# Designing a minibinder for a 3-demethylubiquinone-9 3-methyltransferase domain protein

The target is DNA binding 3-demethylubiquinone-9 3-methyltransferase domain-containing protein.

Target sequence: MKLIPFLGFNGDTHEAMAFYARALGGKVVSEMKYADMPAGPDMEGDACGGYSPRPEHVAHCQVEAGGAILMAADGPPAQGPCATTINVDVDSVEEAERVFAALAEGGQVQMPLAETFWARRWGMLVDRYGKPWMVNCMKPMDGGH

Starting binder: SSEERRRRMEEILDRLLRLTREKDMEGASRIIESASEEDLRDLAEEIARRGDSSPAASFLRIILRVALMYKRGDPAYEGVLFGALQFYAWWFLR

Modelled complex:
Amino acid sequence: MKLIPFLGFNGDTHEAMAFYARALGGKVVSEMKYADMPAGPDMEGDACGGYSPRPEHVAHCQVEAGGAILMAADGPPAQGPCATTINVDVDSVEEAERVFAALAEGGQVQMPLAETFWARRWGMLVDRYGKPWMVNCMKPMDGGH
Amino acid sequence: SSEERRRRMEEILDRLLRLTREKDMEGASRIIESASEEDLRDLAEEIARRGDSSPAASFLRIILRVALMYKRGDPAYEGVLFGALQFYAWWFLR
């Protein structure tokens, strides 16, 4: 069983996932719109007072970067963005600096990217889509592990 | 003295809490990295003794324990670290 972070949006999935792919040095590996679903739901049905998926909205999107997987979809305008922080584990200070700056563009830095006892670089931010992120470039463990 | 050591631990802990509240984890980490394993243990005991329930104190309390695991080469430290960051750091920064 794999646990993969899932991000819910209200119409921004395509744009946000393309932005994440650029920031992470990865790529969008799959995307499906509601109109493109095989044997799709009845799109003519009106949910009285409820959400009806738009055919141009994203039913599923996946980004891959460095062996990591993100999934997202557009859903009802019900909120409550999940409070789950997405952790980006990078192998170099240079990549940590680049990724953090890219994700922080148009957003809010919560913890400035800096060295800690566990990481060559660690920081926290909320991006322009209101999603929380952490960036970590881990130090080797003491004792040469 | 043991009173002198306790007073020194209290001063170090006060400085760590201030740096944590100011979001200066680089400064806090320099103190943690320079501390001996014995000092880290005593700091962790001192912050527990205070009963400080603030989000910053809660974060620092768990981080000092992660620092002990890191100093000891405990391979479980990463899992505990990520749990600490996910629950306590984000909660503190709200």

All structures and binding outcomes here are computational predictions, and none has been measured.

## Binder helices 2, 4 and 5

Consider E to K at position 26, L to K at 85 and L to R at 93 in the binder. Do they raise, lower or preserve predicted binding? They lower it sharply, and no reliable complex emerges. Binder L85 originally rests against target W118, W122 and M134, and L93 against target Q110, M111 and M124. Charges plausibly suit these greasy surfaces poorly, although the three substitutions cannot be separated. The starting binder remains the reference, meaning the best design so far, on which each variant is built.

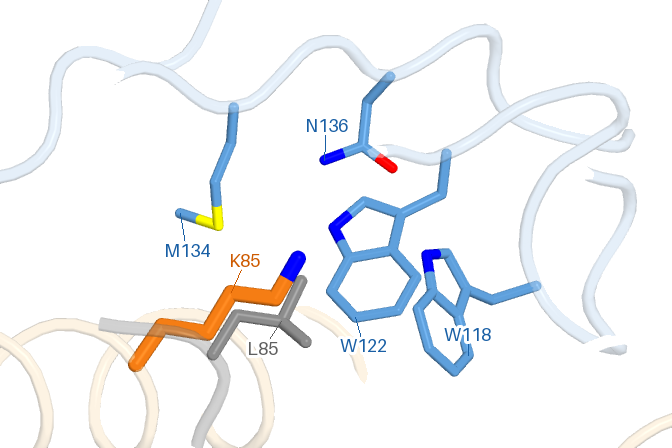
L to K at 85 is overlaid near target W118, W122 and M134, with the old side chain gray, the new one orange and target residues blue. Only one of the repeated predictions is pictured each time, with dashes for its possible hydrogen bonds; the description keeps to bonds found in a majority of the models.

Is the variant with I to R at position 32 and I to T at 63 predicted to bind worse than the reference? Yes, worse. Both isoleucines cover target F117, and I63 also meets target W118. The variant docks differently, with R32 grazing target D42 and A47 and T63 lacking a steady partner. The aromatic pair appears to prefer hydrocarbon neighbors.

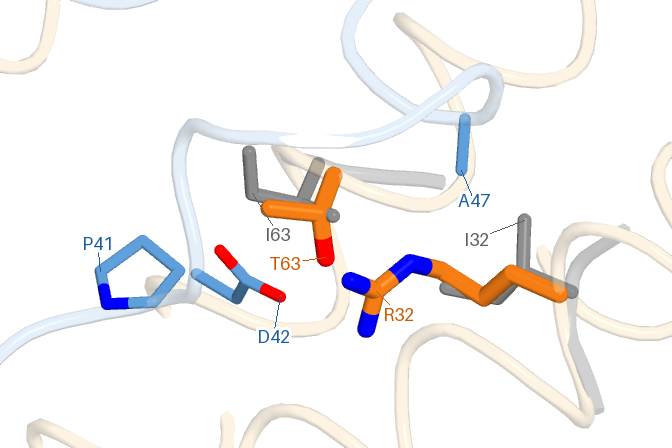
I to R at 32 and I to T at 63 are shown with target P41, D42 and A47.

Is predicted binding worse or better with Y to S at position 70 and L to N at 85? Worse. Small polar side chains replace the packing of Y70 on target F117 and of L85 on target W118, W122 and M134. The binder settles elsewhere, where both new residues make only glancing contact.

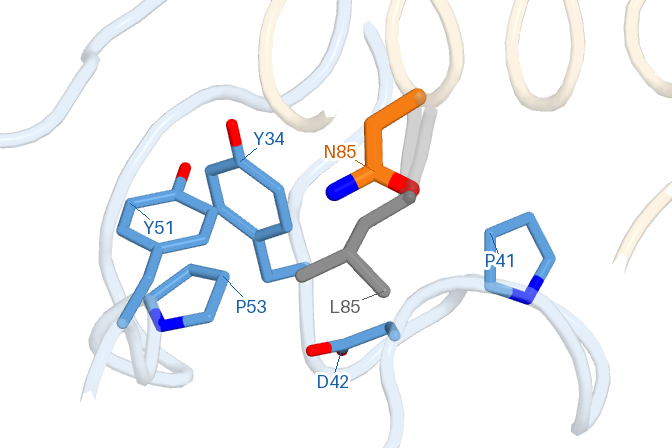
L to N at 85 is shown with target Y34, Y51 and P53.

Would K to E at position 23 and Q to M at 86 make a better binder in the model? No, a poorer one. E23 still meets target M111 but lacks lysine's hydrogen bond to the target Q110 backbone, which a carboxylate cannot ordinarily donate. Position 86 trades target T85 for F6, and binder I63 leaves target W118. Either substitution could be responsible.

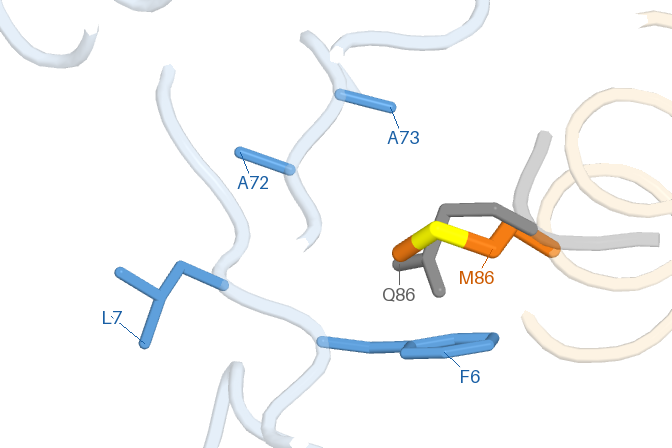
Q to M at 86 is shown with target F6, L7 and A73.

Consider M to I at position 25 and V to T at 66. What happens to predicted binding? It is preserved, and the reference stays. Isoleucine keeps methionine's hydrophobic contacts with target M111 and W122, while position 66 is marginal either way. The binder's K23 hydrogen bond and I63 contact with target W118 disappear here too, so neither seems essential.

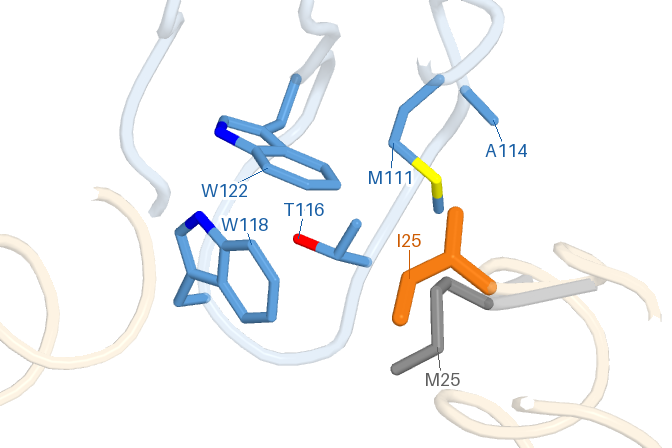
M to I at 25 is shown with target M111, W118 and W122.

Is the variant with E to Q at position 26, S to G at 29 and L to F at 81 expected to bind worse? Yes, far worse, with no dependable docking. In the reference, S29 packs against target T116 and F117 and hydrogen-bonds to the latter's backbone, while L81 touches target W118. Glycine may loosen helix 2, and phenylalanine may crowd the tryptophan, outweighing any relief from removing the charge beside target E115.

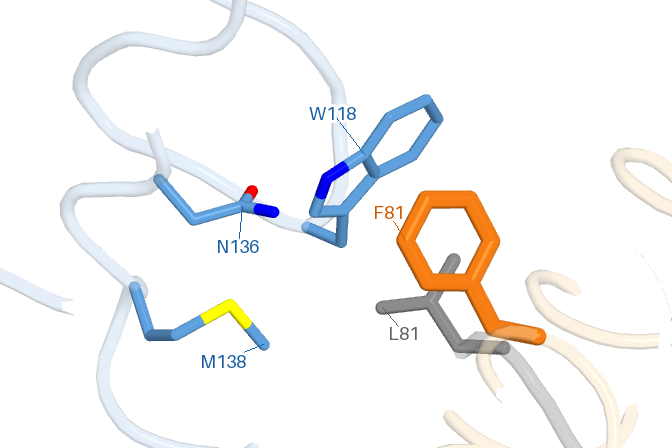
L to F at 81 is overlaid near target W118, N136 and M138.

## Helix 5 and the rim of the interface

Is modelled binding worse or better with S to D at position 29, Y to L at 70 and F to Y at 82? Neither, so the reference stands. D29 keeps serine's contacts, and L70 covers target W118 as well as F117. In a shifted pose, Y82 retains target N87 and exchanges M138 for F6 and M71. Preserving each site's general chemistry may explain the tolerance.

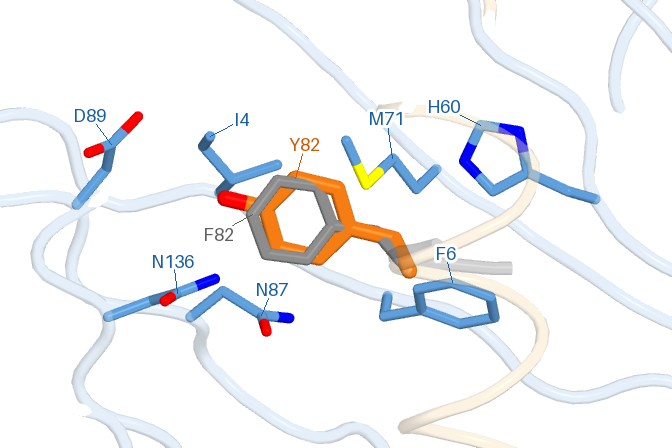
F to Y at 82 is shown with target F6, M71 and N87.

Do F to V at position 59 and L to I at 85 improve predicted binding? No, the designs are on par, and neither substitution is kept. Position 59 has no steady partner in either, and I85 loses leucine's contacts. Binder A76 now meets target M32, and binder A84 engages target Y34 and the A59 backbone, perhaps compensating.

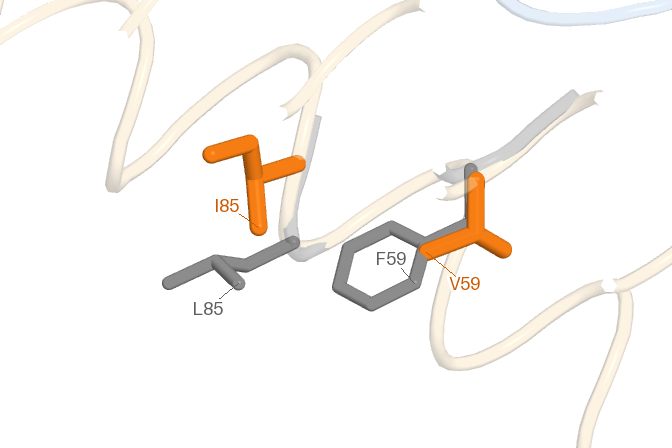
F to V at 59 and L to I at 85 are shown, with no target residue close enough to draw.

Consider S to D at position 29 with F to M at 82. Does predicted binding rise, fall or hold? It falls. D29 again keeps serine's contacts, but M82 touches only target M71, giving up N87 and M138, and binder M25 leaves target W122. Since D29 was tolerated alongside Y82, losing the ring is the likelier cause, though position 70 also differs between those variants.

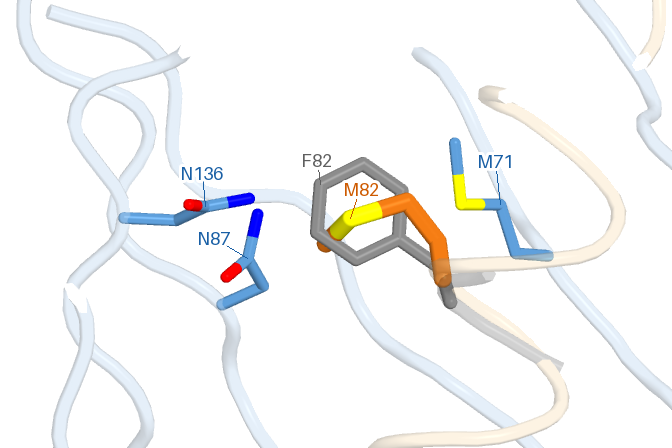
F to M at 82 is shown with target M71, N87 and N136.

Is the variant with K to D at position 23, E to D at 33 and L to F at 85 predicted to be weaker? Yes, weaker, and it docks differently. D23 leaves target Q110 and M111, D33 loses glutamate's salt bridge to target K139, and F85 lands on target Y34, Y51 and P53. Aspartate may be too short, or phenylalanine too bulky, for the original arrangement.

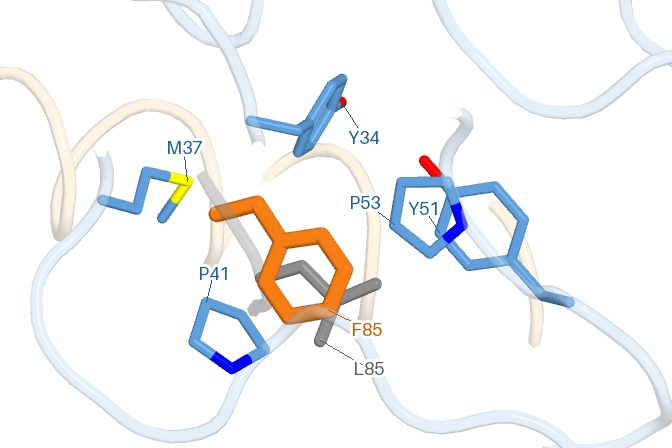
L to F at 85 is shown with target Y34, Y51 and P53.

Is expected binding worse or better with E to N at position 26 and A to Y at 89? It is about unchanged, and the reference stays. N26 replaces a like-charge encounter with a hydrogen bond to the target E115 backbone. Y89 keeps alanine's contact with target M124 and adds Q110, suggesting room for a large side chain.

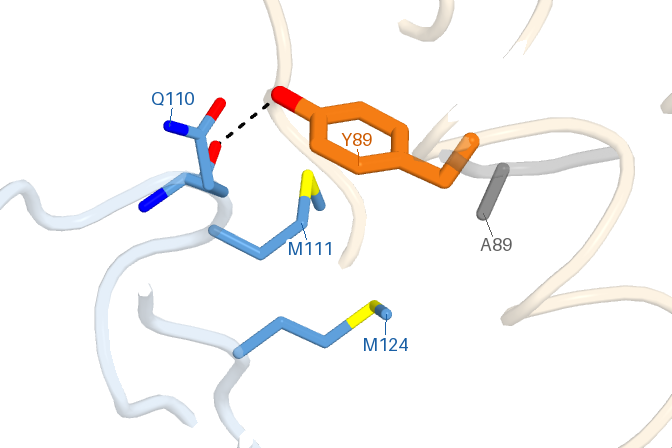
A to Y at 89 is shown with target Q110, M111 and M124.

Would A to W at position 67 and Y to R at 77 give a stronger predicted binder? No, a weaker one. A67 sits against target F117, where tryptophan may not fit, and Y77 against target M138 and M141. In the altered pose, W67 meets target D46 and A47, while R77 merely brushes target G49.

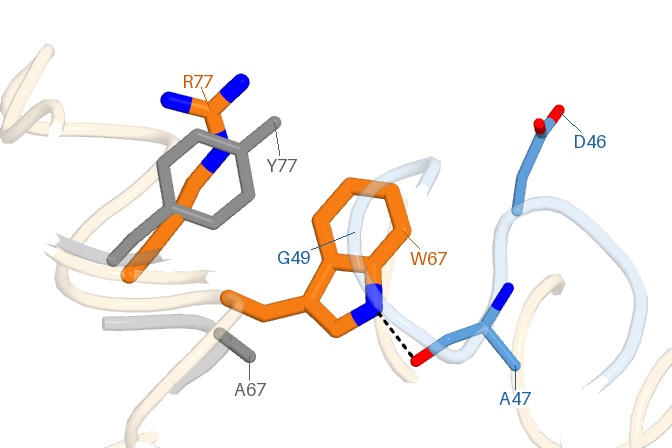
A to W at 67 and Y to R at 77 are shown with target D46, A47 and G49.

Consider E to Y at position 26 and L to Q at 85. How does predicted binding respond? It drops. Y26 trades the charge beside target E115 for packing on A114 and E115. Q85 keeps target W122 and M134 and hydrogen-bonds to target N136, but loses W118 as the pose shifts. That bond may not repay burying an amide among hydrophobic residues.

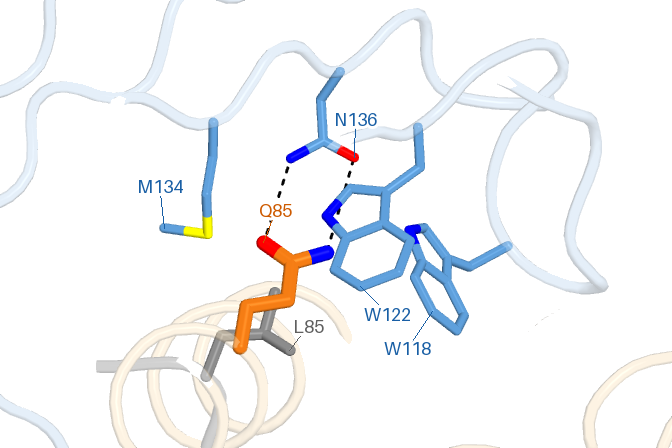
L to Q at 85 is shown with target W118, W122, M134 and N136.

## The target's loops and the edge of its sheet

Is the variant with E to R at position 45 and I to L at 63 predicted to bind worse? No, better, and it becomes the reference. E45 has no steady partner, whereas R45 forms a salt bridge with target D42. L63 preserves the packing on target F117 and W118. The charge pair is a plausible contributor, though its effect is not isolated.

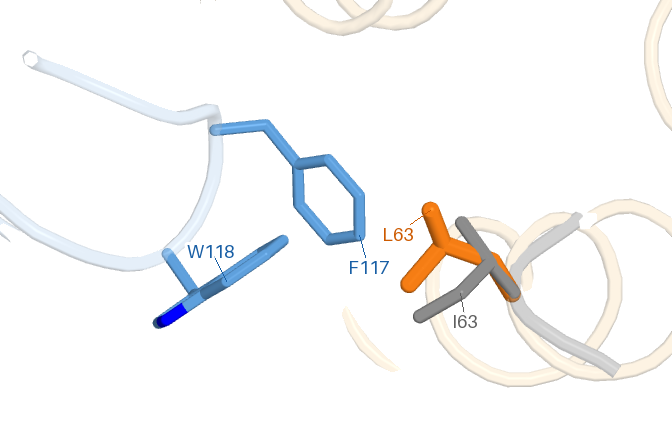
I to L at 63 is shown with target F117 and W118.

Is predicted binding worse or better with Y to R at position 70 and A to R at 89? Neither, and the pair is not kept. R70 retains target F117, adds W118 and hydrogen-bonds to the target F117 and P140 backbones. R89 retains target M124 and bonds to target Q110 and the W133 backbone. However, the pose shifts, and binder M25 and L63 leave target M111 and W118 respectively, possibly offsetting these gains.

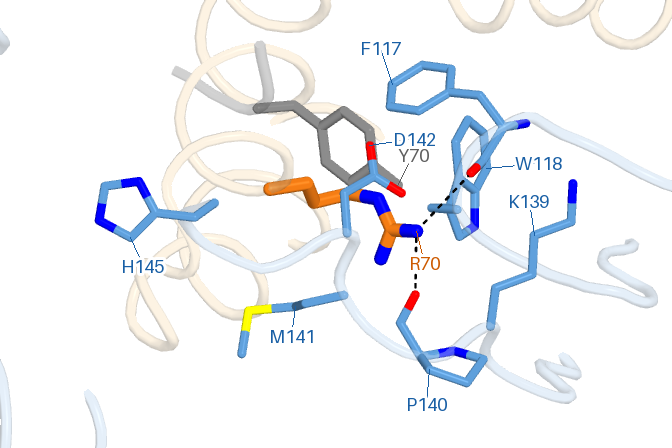
Y to R at 70 is shown with target F117, W118 and P140.

Do A to R at position 76 and A to R at 89 make a better predicted binder? Yes, and both enter the reference. R76 touches target M32, as alanine does. R89 extends from target M124 to Q110 and P132, hydrogen-bonding to Q110 and the target L125 and W133 backbones. Arginine's long stem and polar tip suit such a mixed surface, but the preceding variant suggests that any benefit depends on context.

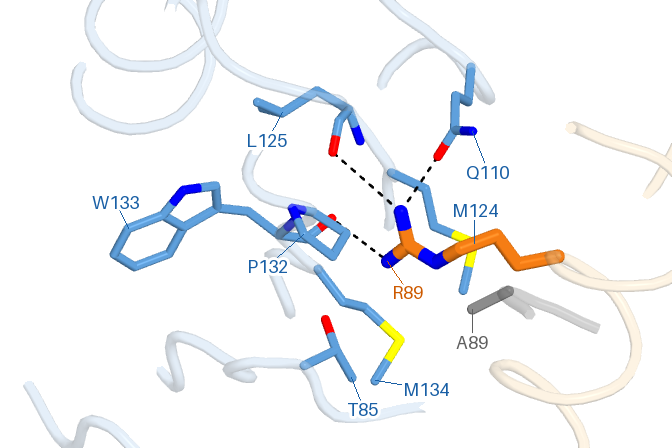
A to R at 89 is shown with target Q110, M124, L125, P132 and W133.

Consider Y to R at position 70, Y to F at 88 and L to I at 93. Do they raise, lower or preserve predicted binding? They raise it greatly, and all are carried forward. R70 keeps tyrosine's current packing on target F117, W118 and M141, bonding to the backbone of target P140 instead of F117. Y88 only grazes target M111, whereas F88 rests on target P76, and binder F87 gains target G8. I93 keeps only its packing on target Q110. Better seating of helix 5 may contribute, but no single substitution can take the credit.

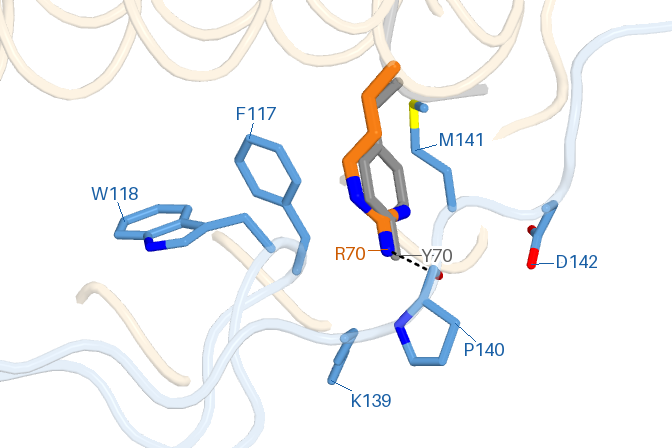
Y to R at 70 is shown with target F117, W118, P140 and M141.

Is the variant with S to Q at position 58 and G to T at 79 expected to bind worse? Yes, far worse, so both are discarded. Q58 loses serine's contact with target Y51, while T79 presses on target H60, which glycine only skims. The pose shifts, parting binder P55 and R61 from target Y51 and S52. The added bulk may disturb a close fit.

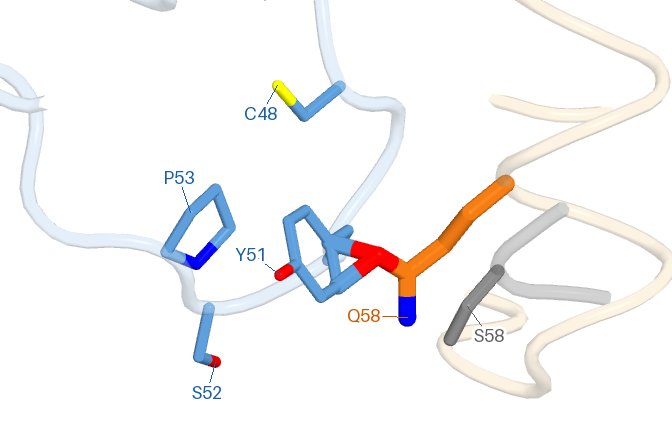
S to Q at 58 is shown with target Y51, S52 and P53.

## What this target wants

The best design carries R45, L63, R70, R76, F88, R89 and I93. It has a confidently modelled interface and is predicted to bind far better than the start.

Final binder: SSEERRRRMEEILDRLLRLTREKDMEGASRIIESASEEDLRDLAREIARRGDSSPAASFLRILLRVALMRKRGDPRYEGVLFGALQFFRWWFIR

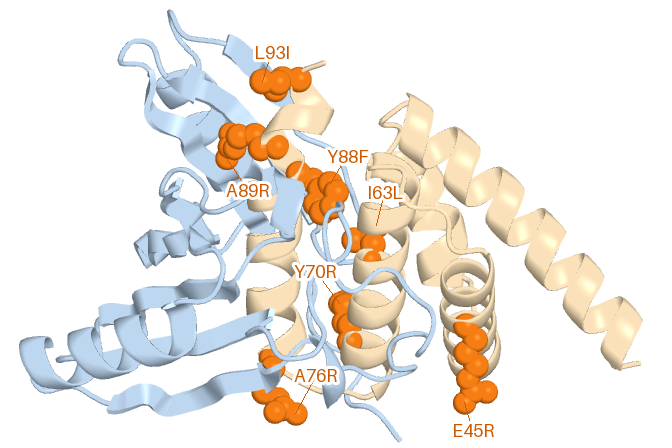
The final complex shows the target in pale blue, the binder in pale orange and the substituted side chains as orange spheres.

The predictions favor hydrophobic cover for target F117, W118 and W122, supplied by binder M25, I32, L63, a small A67, L81 and L85. Binder S29 adds a backbone hydrogen bond, and E33 pairs with target K139. Aromatic side chains suit binder positions 77 and 82 near target M138, and 87 and 88 near target P76.

Arginine is favored, in combination with other substitutions, at binder positions 70 and 89, where it can both pack and reach backbone oxygens. R45 and R76 also arrive in improved variants, although the R45 salt bridge is not among the final contacts.

The predictions argue against polar or charged replacements at binder positions 32, 63 and 85, losing the rings at 77 and 82, glycine at 29, and extra bulk at 58, 67, 79 and 81. Each warning comes from combined substitutions, so its weight at any one position remains uncertain.